# Minibinder edits against the acetyltransferase BA3108

The starting design is a 64-residue minibinder with no reliably placed position on its target, the GNAT family acetyltransferase BA3108 from Paenibacillus. All structures and binding effects here are computed, not measured.

Target: MDIIPVTLSGQTVQLKPLHMDDTESLFIAANFPEIWMFTLIKINTLQDMRAYTARAVEQQLALPFVITDRLTGEVLGTTRLYDMSIQNRSLEIGHTWITPKVWRTKVNTECKYLLLKHSFEELGVIRVQFKTDSRNIISQNAITRIGGKQEGILRNHMVLNNGYVRDSIYYSIIDSEWPSIKVRLEQYLEQE

Starting design: DEDYDVDSLDDEALQYFEYLYFLYYYDKGINVDVSGMSPDELRALAAEFFKENPEIAKAFFAMF

Predicted starting complex, target first:
């Protein structure tokens, strides 16, 4: 498994390697209060976004992406492959947020498709995992919709902003499942 | 502005509202507990909350 930055192109989105130069565009895309309700990120200023972007770019065993509209080049959000294990041939998809104007579109599903395809077909992983708050039914349903299978709940898994103690629910997709999931996702993405 | 139709919220939408409501007040240092509310009580709470928070309401109903 080679952890090398790559651009992943779909029909409507392009995932480009995240660079510090993306900070201002990400800040514009994130300047909606409703993102705060659905993510762990507290980004109130451009300096907060610069710190966020720097942590993502510097993270070891990770590939952070900026999500862009393929036609306009507009930055729509960010996503990441992380906790990449060369030995176990596994990784996690997460650190994903998308600007509200493209919620309930195919953008999120296409991002997951591109990341899963790259992970299984190019990186050769045998396991991709996801996690979300056990109280976040929207994120849970999004994961199961793309074929994620629940593996369990880690109680008191994380301490977040203001001391919120989060239970995390884990899901995974394994390599033997990817061929059928791929067909289903491609069919969904080709619909009008 | 028009009121959002909270009576159309199904169980999934109400469960998500409960999560959103908890996080909104938790971030303000207030630990709310609505776990004992009936669906109709949650709808009434949601109607009041969305009336006072129209941008949050817009985002919420865009998901459902």
């Amino acid at each position: 498994m080679d952890i090398i930055p790559v651009t992943l192109s779909g029909q409507t989105v392009q995932l480009k390697p995240l660079h510090m130069d993306d900070t201002e565009s990400l800040f514009i895309a994130a300047n909606f209060p409703e993102i705060w309700m659905f993510t762990l990120i507290k980004i109130n200023t451009l300096q907060d976004m610069r710190a966020y972007t720097a942590r993502a770019v510097e993270q070891q065993l990770a590939l952070p992406f900026v999500i862009t509209d393929r036609l306009t080049g507009e930055v729509l959000g960010t996503t990441r492959l992380y906790d990449m294990s060369i030995q176990n041939r596994s990784l996690e998809i997460g650190h994903t947020w998308i600007t509200p104007k493209v919620w309930r579109t195919k953008v999120n599903t296409e991002c997951k498709y591109l990341l899963l395809k790259h992970s299984f077909e190019e990186l050769g992983v045998i396991r991709v995992q996801f996690k979300t708050d056990s109280r976040n039914i929207i994120s849970q349903n999004a994961i199961t919709r793309i074929g994620g299978k629940q593996e369990g709940i880690l109680r008191n898994h994380m301490v977040l902003n203001n001391g919120y103690v989060r239970d995390s629910i884990y899901y995974s997709i394994i390599d033997s499942e990817w061929p059928s999931i791929k067909v289903r996702l491609e069919q969904y993405l080709e619909q009008e | 502005d028009e009121d959002y139709d909270v009576d159309s919220l199904d169980d999934e939408a109400l469960q998500y509202f409960e999560y959103l409501y908890f996080l909104y007040y938790y971030d303000k240092g207030i630990n709310v507990d609505v776990s004992g509310m009936s669906p109709d009580e949650l709808r009434a709470l949601a109607a009041e909350f969305f009336k006072e928070n129209p941008e949050i309401a817009k985002a919420f109903f865009a998901m459902f």

Each design edits the incumbent, the best binder so far, and is compared with it.

## A59L

The predicted effect of A59L is a much tighter hold on the target. The binder now takes a defined pose, with L59 in helix 3 against target I35, F38, P100 and W103. Leucine probably fills a hydrophobic patch that alanine is too short to reach. This design becomes the incumbent.

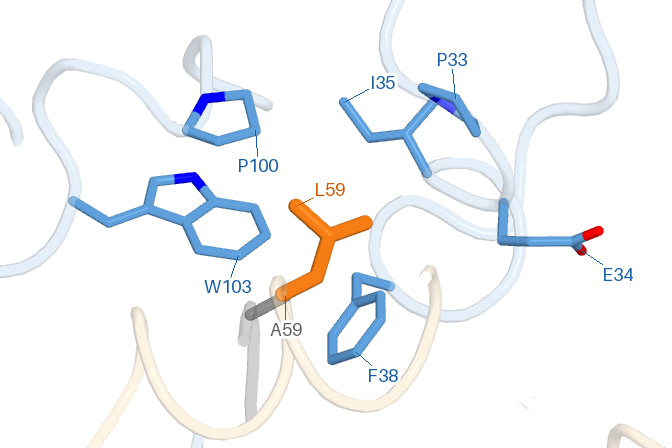
A59L beside target I35, F38, P100 and W103, with the old side chain gray, the new one orange and target residues blue. Only one of the repeated predictions is pictured each time, with dashes for its possible hydrogen bonds; the text follows the consensus of the predictions, so the two can differ.

## Y16Q

In the model, Y16Q seems to hurt binding. Like the tyrosine, glutamine in helix 1 touches target F38 and I138, and it adds hydrogen bonds to N136 and the backbone of I137 and I138. These may not repay the loss of a broad aromatic surface. A59L remains the only edit kept.

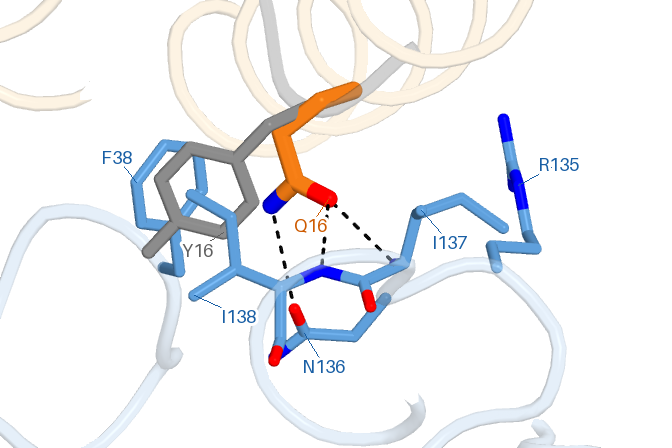
Y16Q with target F38, N136, I137 and I138.

## Y26F+M63I+F64M

As a variant of the incumbent, Y26F+M63I+F64M is a stronger predicted binder. F26 in helix 1 still lies against target N162, G163 and Y164, but loses tyrosine's hydrogen bond to the G163 backbone. I63 in helix 3 retains methionine's contacts with target F38, W103 and I138. The terminal M64 stays on target I138 and adds a backbone hydrogen bond to R104. No single edit can be credited, and all three enter the new incumbent.

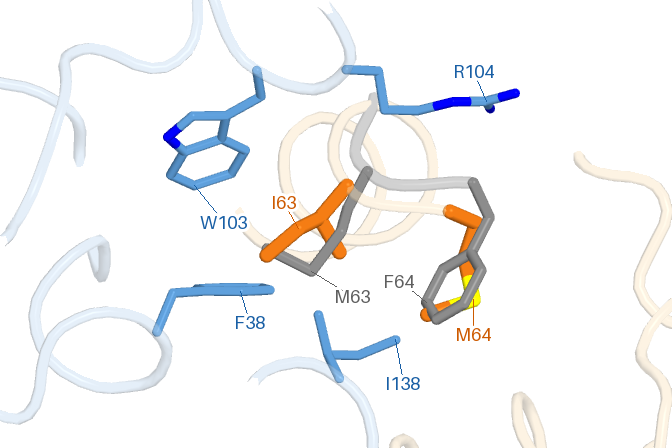
M63I and F64M with target F38, W103, R104 and I138.

## L20M+L23A+A62S

Grafting L20M+L23A+A62S onto the incumbent greatly loosens its predicted grip, and no dependable pose remains. In helix 1, L20 had covered target M37 and F38, and L23 had met L40 and Y164. Binder A62 only grazed target W103 and R104. Lost leucine packing is a plausible cause, but the edits are not separated here.

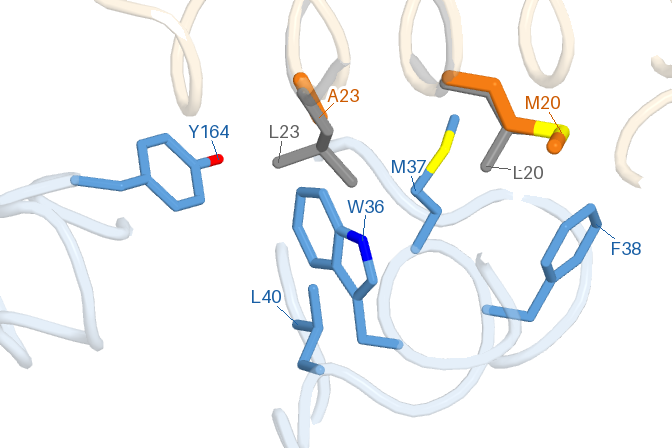
L20M and L23A, laid onto the earlier pose, with target M37, F38, L40 and Y164.

## Y16Q

If we introduce Y16Q into the current incumbent, we expect much looser binding. Glutamine again bonds to the backbone of target I137 and I138, but of tyrosine's packing against F38, I137 and I138, only the I138 contact survives. The ring appears to be worth more than the hydrogen bonds.

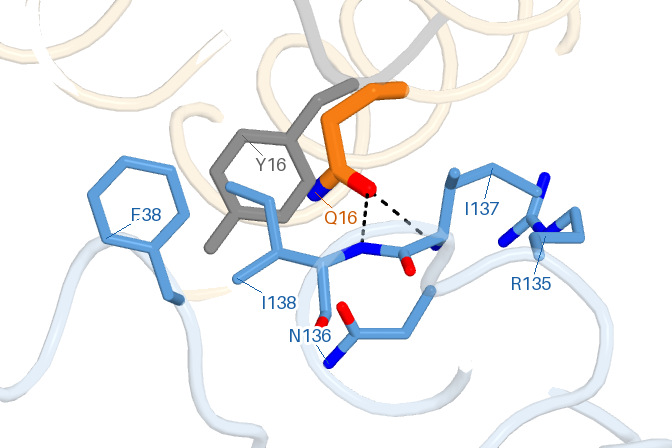
Y16Q near target F38, I137 and I138.

## Y16Q+D27N+E55Y

The Y16Q+D27N+E55Y variant looks like a far worse binder in the prediction. Q16 stops packing against target I137. D27, in helix 1, had rested on target W36, formed a salt bridge with K42 and hydrogen-bonded to N162, whereas N27 only brushes them. Y55, in helix 3, loses glutamate's contact with target P33. Y16Q alone could account for a loss this large.

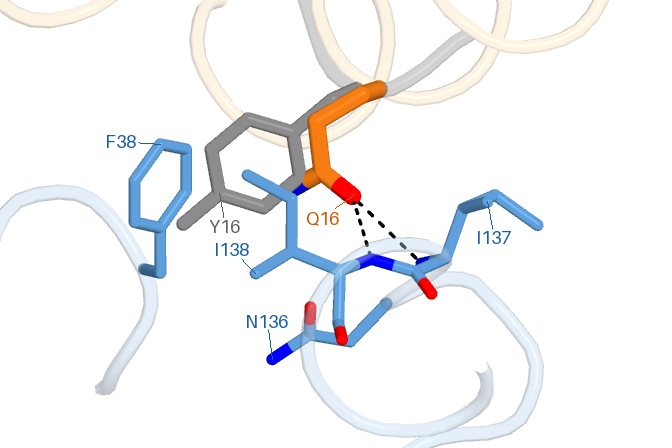
Y16Q with target F38, N136, I137 and I138.

## D27N

With D27N alone, the modelled hold is looser. Asparagine keeps the hydrogen bond to target N162 but gives up the K42 salt bridge and the W36 contact. Since the two side chains are nearly the same size, the negative charge is probably what matters.

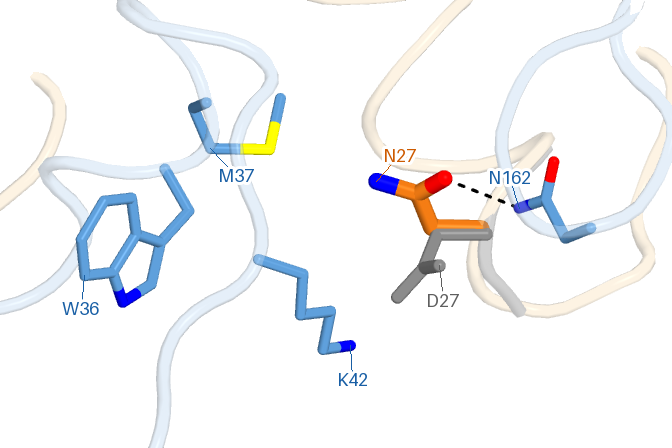
D27N with target W36, K42 and N162.

## Y16Q+E18K+A62S

Y16Q+E18K+A62S seems to hurt predicted binding. Q16 again trades packing on target F38 and I137 for hydrogen bonds. E18, in helix 1, only skimmed target R135, and lysine finds no lasting partner. S62, in helix 3, gains a backbone hydrogen bond to target R104. The loss is milder than with Y16Q alone, for no clearly identifiable reason.

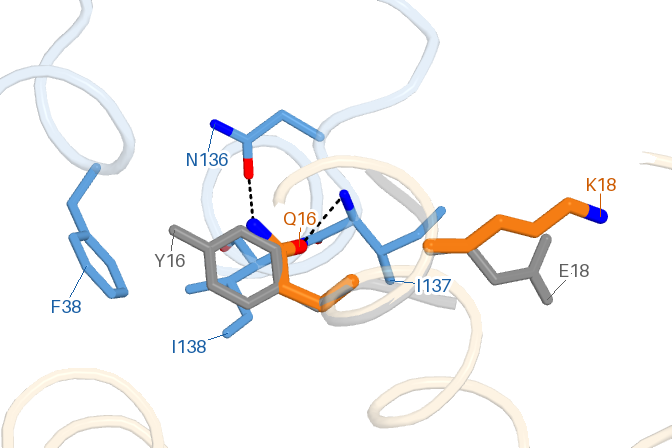
Y16Q and E18K with target F38, N136, I137 and I138.

## Y16Q+L20M+A62S

Y16Q+L20M+A62S is predicted to be a weaker binder than the incumbent. Q16 hydrogen-bonds as before and touches target F38 and I138, but no longer packs on I137. M20 preserves leucine's contacts with target M37 and F38, while S62 hardly reaches R104. A pose survives with both L20M and A62S, which points to L23A in the earlier collapse.

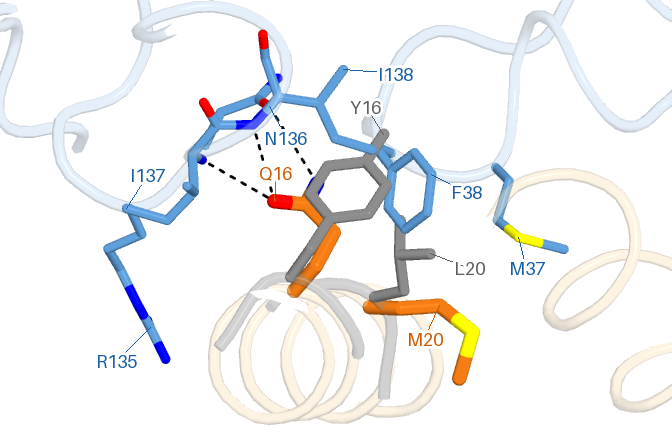
Y16Q and L20M with target M37, F38, N136, I137 and I138.

## Y16L+D27L+L59Q

Adding Y16L+D27L+L59Q sharply loosens the computed grip and leaves the binder without a settled pose. The edits remove the ring at position 16 and the charge at 27, and put a polar amide where L59 met target F32, I35, F38, P100 and W103. Any of these could contribute.

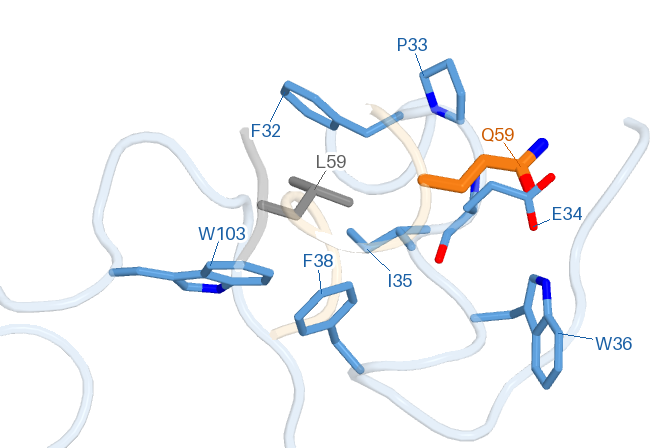
L59Q, laid onto the earlier pose, with target F32, I35, F38 and W103.

## E55Y

If we introduce E55Y alone, predicted binding stays about the same. Tyrosine rests against target P33 just as glutamate does, suggesting an edge position with little need for either the charge or the ring. The incumbent keeps E55.

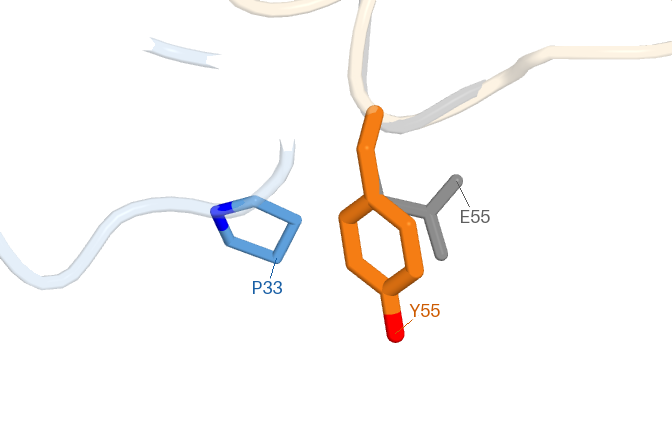
E55Y with target P33.

## L23A

The L23A variant looks like a far worse binder in the model, with no trustworthy pose. Leucine spans target L40 and Y164, and alanine's methyl group is presumably too short to do so. This edit is enough by itself to reproduce the collapse of L20M+L23A+A62S.

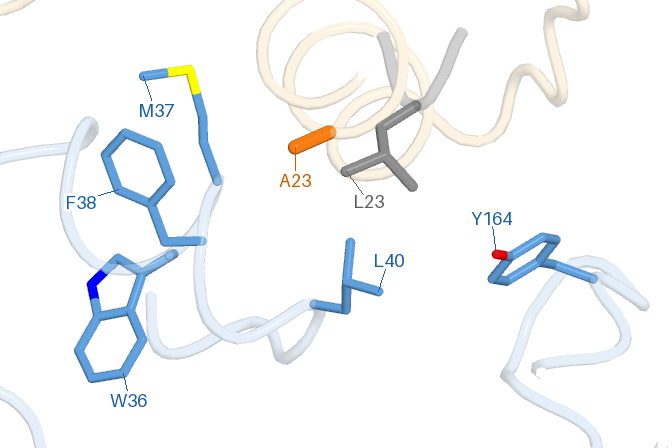
L23A with target M37, F38, L40 and Y164.

## D27F

D27F makes the predicted hold much looser, and the binder cannot be placed reliably. Phenylalanine can form neither aspartate's salt bridge to target K42 nor its hydrogen bond to N162. Its bulk may also fit poorly, which would explain why it fares worse than asparagine.

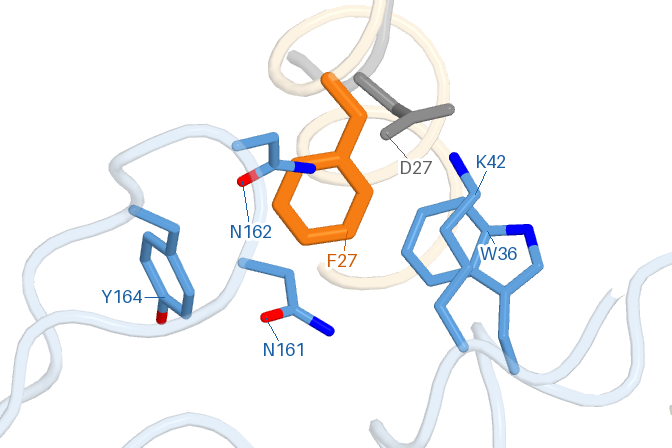
D27F, laid onto the earlier pose, with target W36, K42 and N162.

## D27Y+A62W+M64L

In the prediction, D27Y+A62W+M64L seems to hurt binding badly. Y27 packs against target L40 and K42 and hydrogen-bonds with T39 and K42, but the salt bridge is gone. W62 reaches target P100, K101, W103 and R104, well beyond alanine, while L64 retains only faint contact with R104 and I138. Binder Y19 also loses its hydrogen bond to target D133. The new contacts apparently cannot offset these losses.

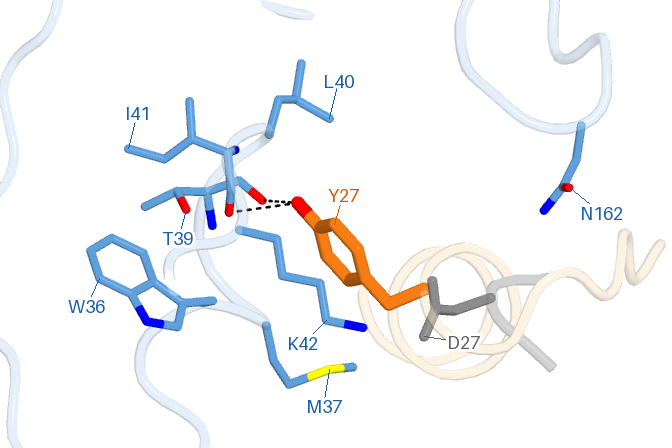
D27Y with target W36, T39, L40, K42 and N162.

## E12Q+Y16W+M64W

As a variant of the incumbent, E12Q+Y16W+M64W is expected to bind more weakly. Q12, in helix 1, keeps glutamate's contact with target I137 and its hydrogen bond to N141. W16 keeps tyrosine's partners and adds target N136, and W64 matches methionine's contacts. These local contacts do not explain the drop, although binder L23 does slip off target L40, and binder L59 off target F32.

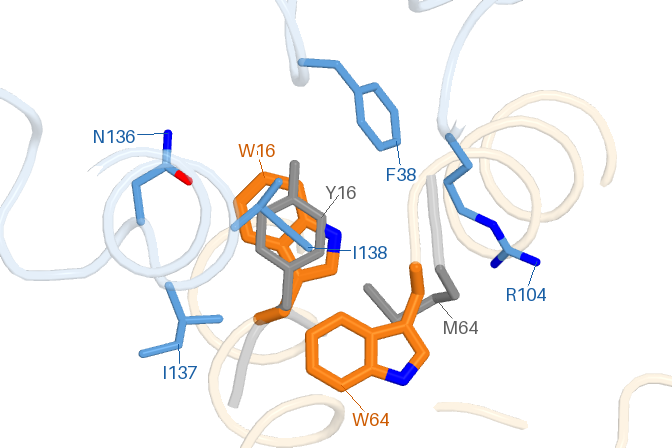
Y16W and M64W with target F38, R104, N136, I137 and I138.

## Q15V

Grafting Q15V onto the incumbent greatly weakens its predicted grip, leaving no well-defined pose. Q15, in helix 1, lies against target I137. Valine is shorter and less suited to a helix, so it may miss that contact or disturb the backbone. The single contact hardly explains so large an effect.

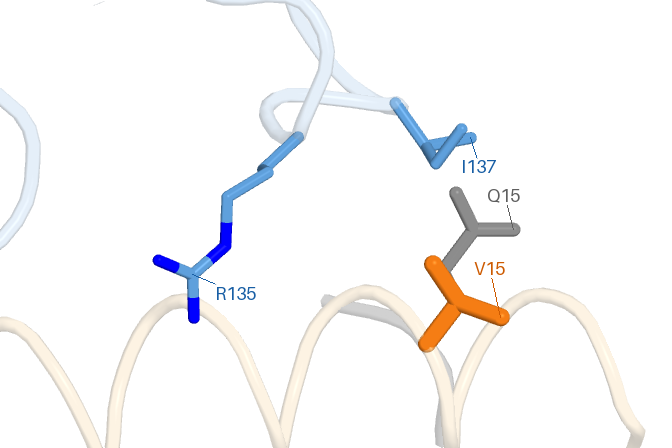
Q15V with target R135 and I137.

## What the target wants from a binder

The best design overall is A59L+Y26F+M63I+F64M, with a confidently modelled interface and far better predicted binding than the start.

Final design: DEDYDVDSLDDEALQYFEYLYFLYYFDKGINVDVSGMSPDELRALAAEFFKENPEIAKLFFAIM

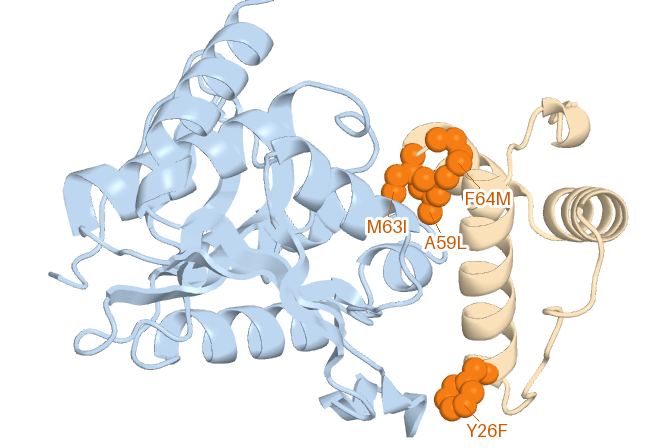
The final complex, with the target pale blue, the binder pale orange and side chains that differ from the start as orange spheres.

The predictions favor hydrophobic side chains from helices 1 and 3 gathered around target F38, which binder Y16, L20, I56, L59, F60 and I63 all touch. Single edits support leucine over alanine at 59 and 23, tyrosine over glutamine at 16, and glutamine over valine at 15. Binder F22 and F26 cover target Y164, and M64 meets target R104 and I138, though their separate contributions are untested.

Among polar contacts, the predictions favor a small acidic residue at 27, facing target K42 and N162. Binder E12 and Y19 add hydrogen bonds to target N141 and D133, and position 55 accepts glutamate or tyrosine.

The modelled results argue against shrinking the key leucines, trading the ring at 16 for hydrogen bonds, and making position 27 neutral or bulky.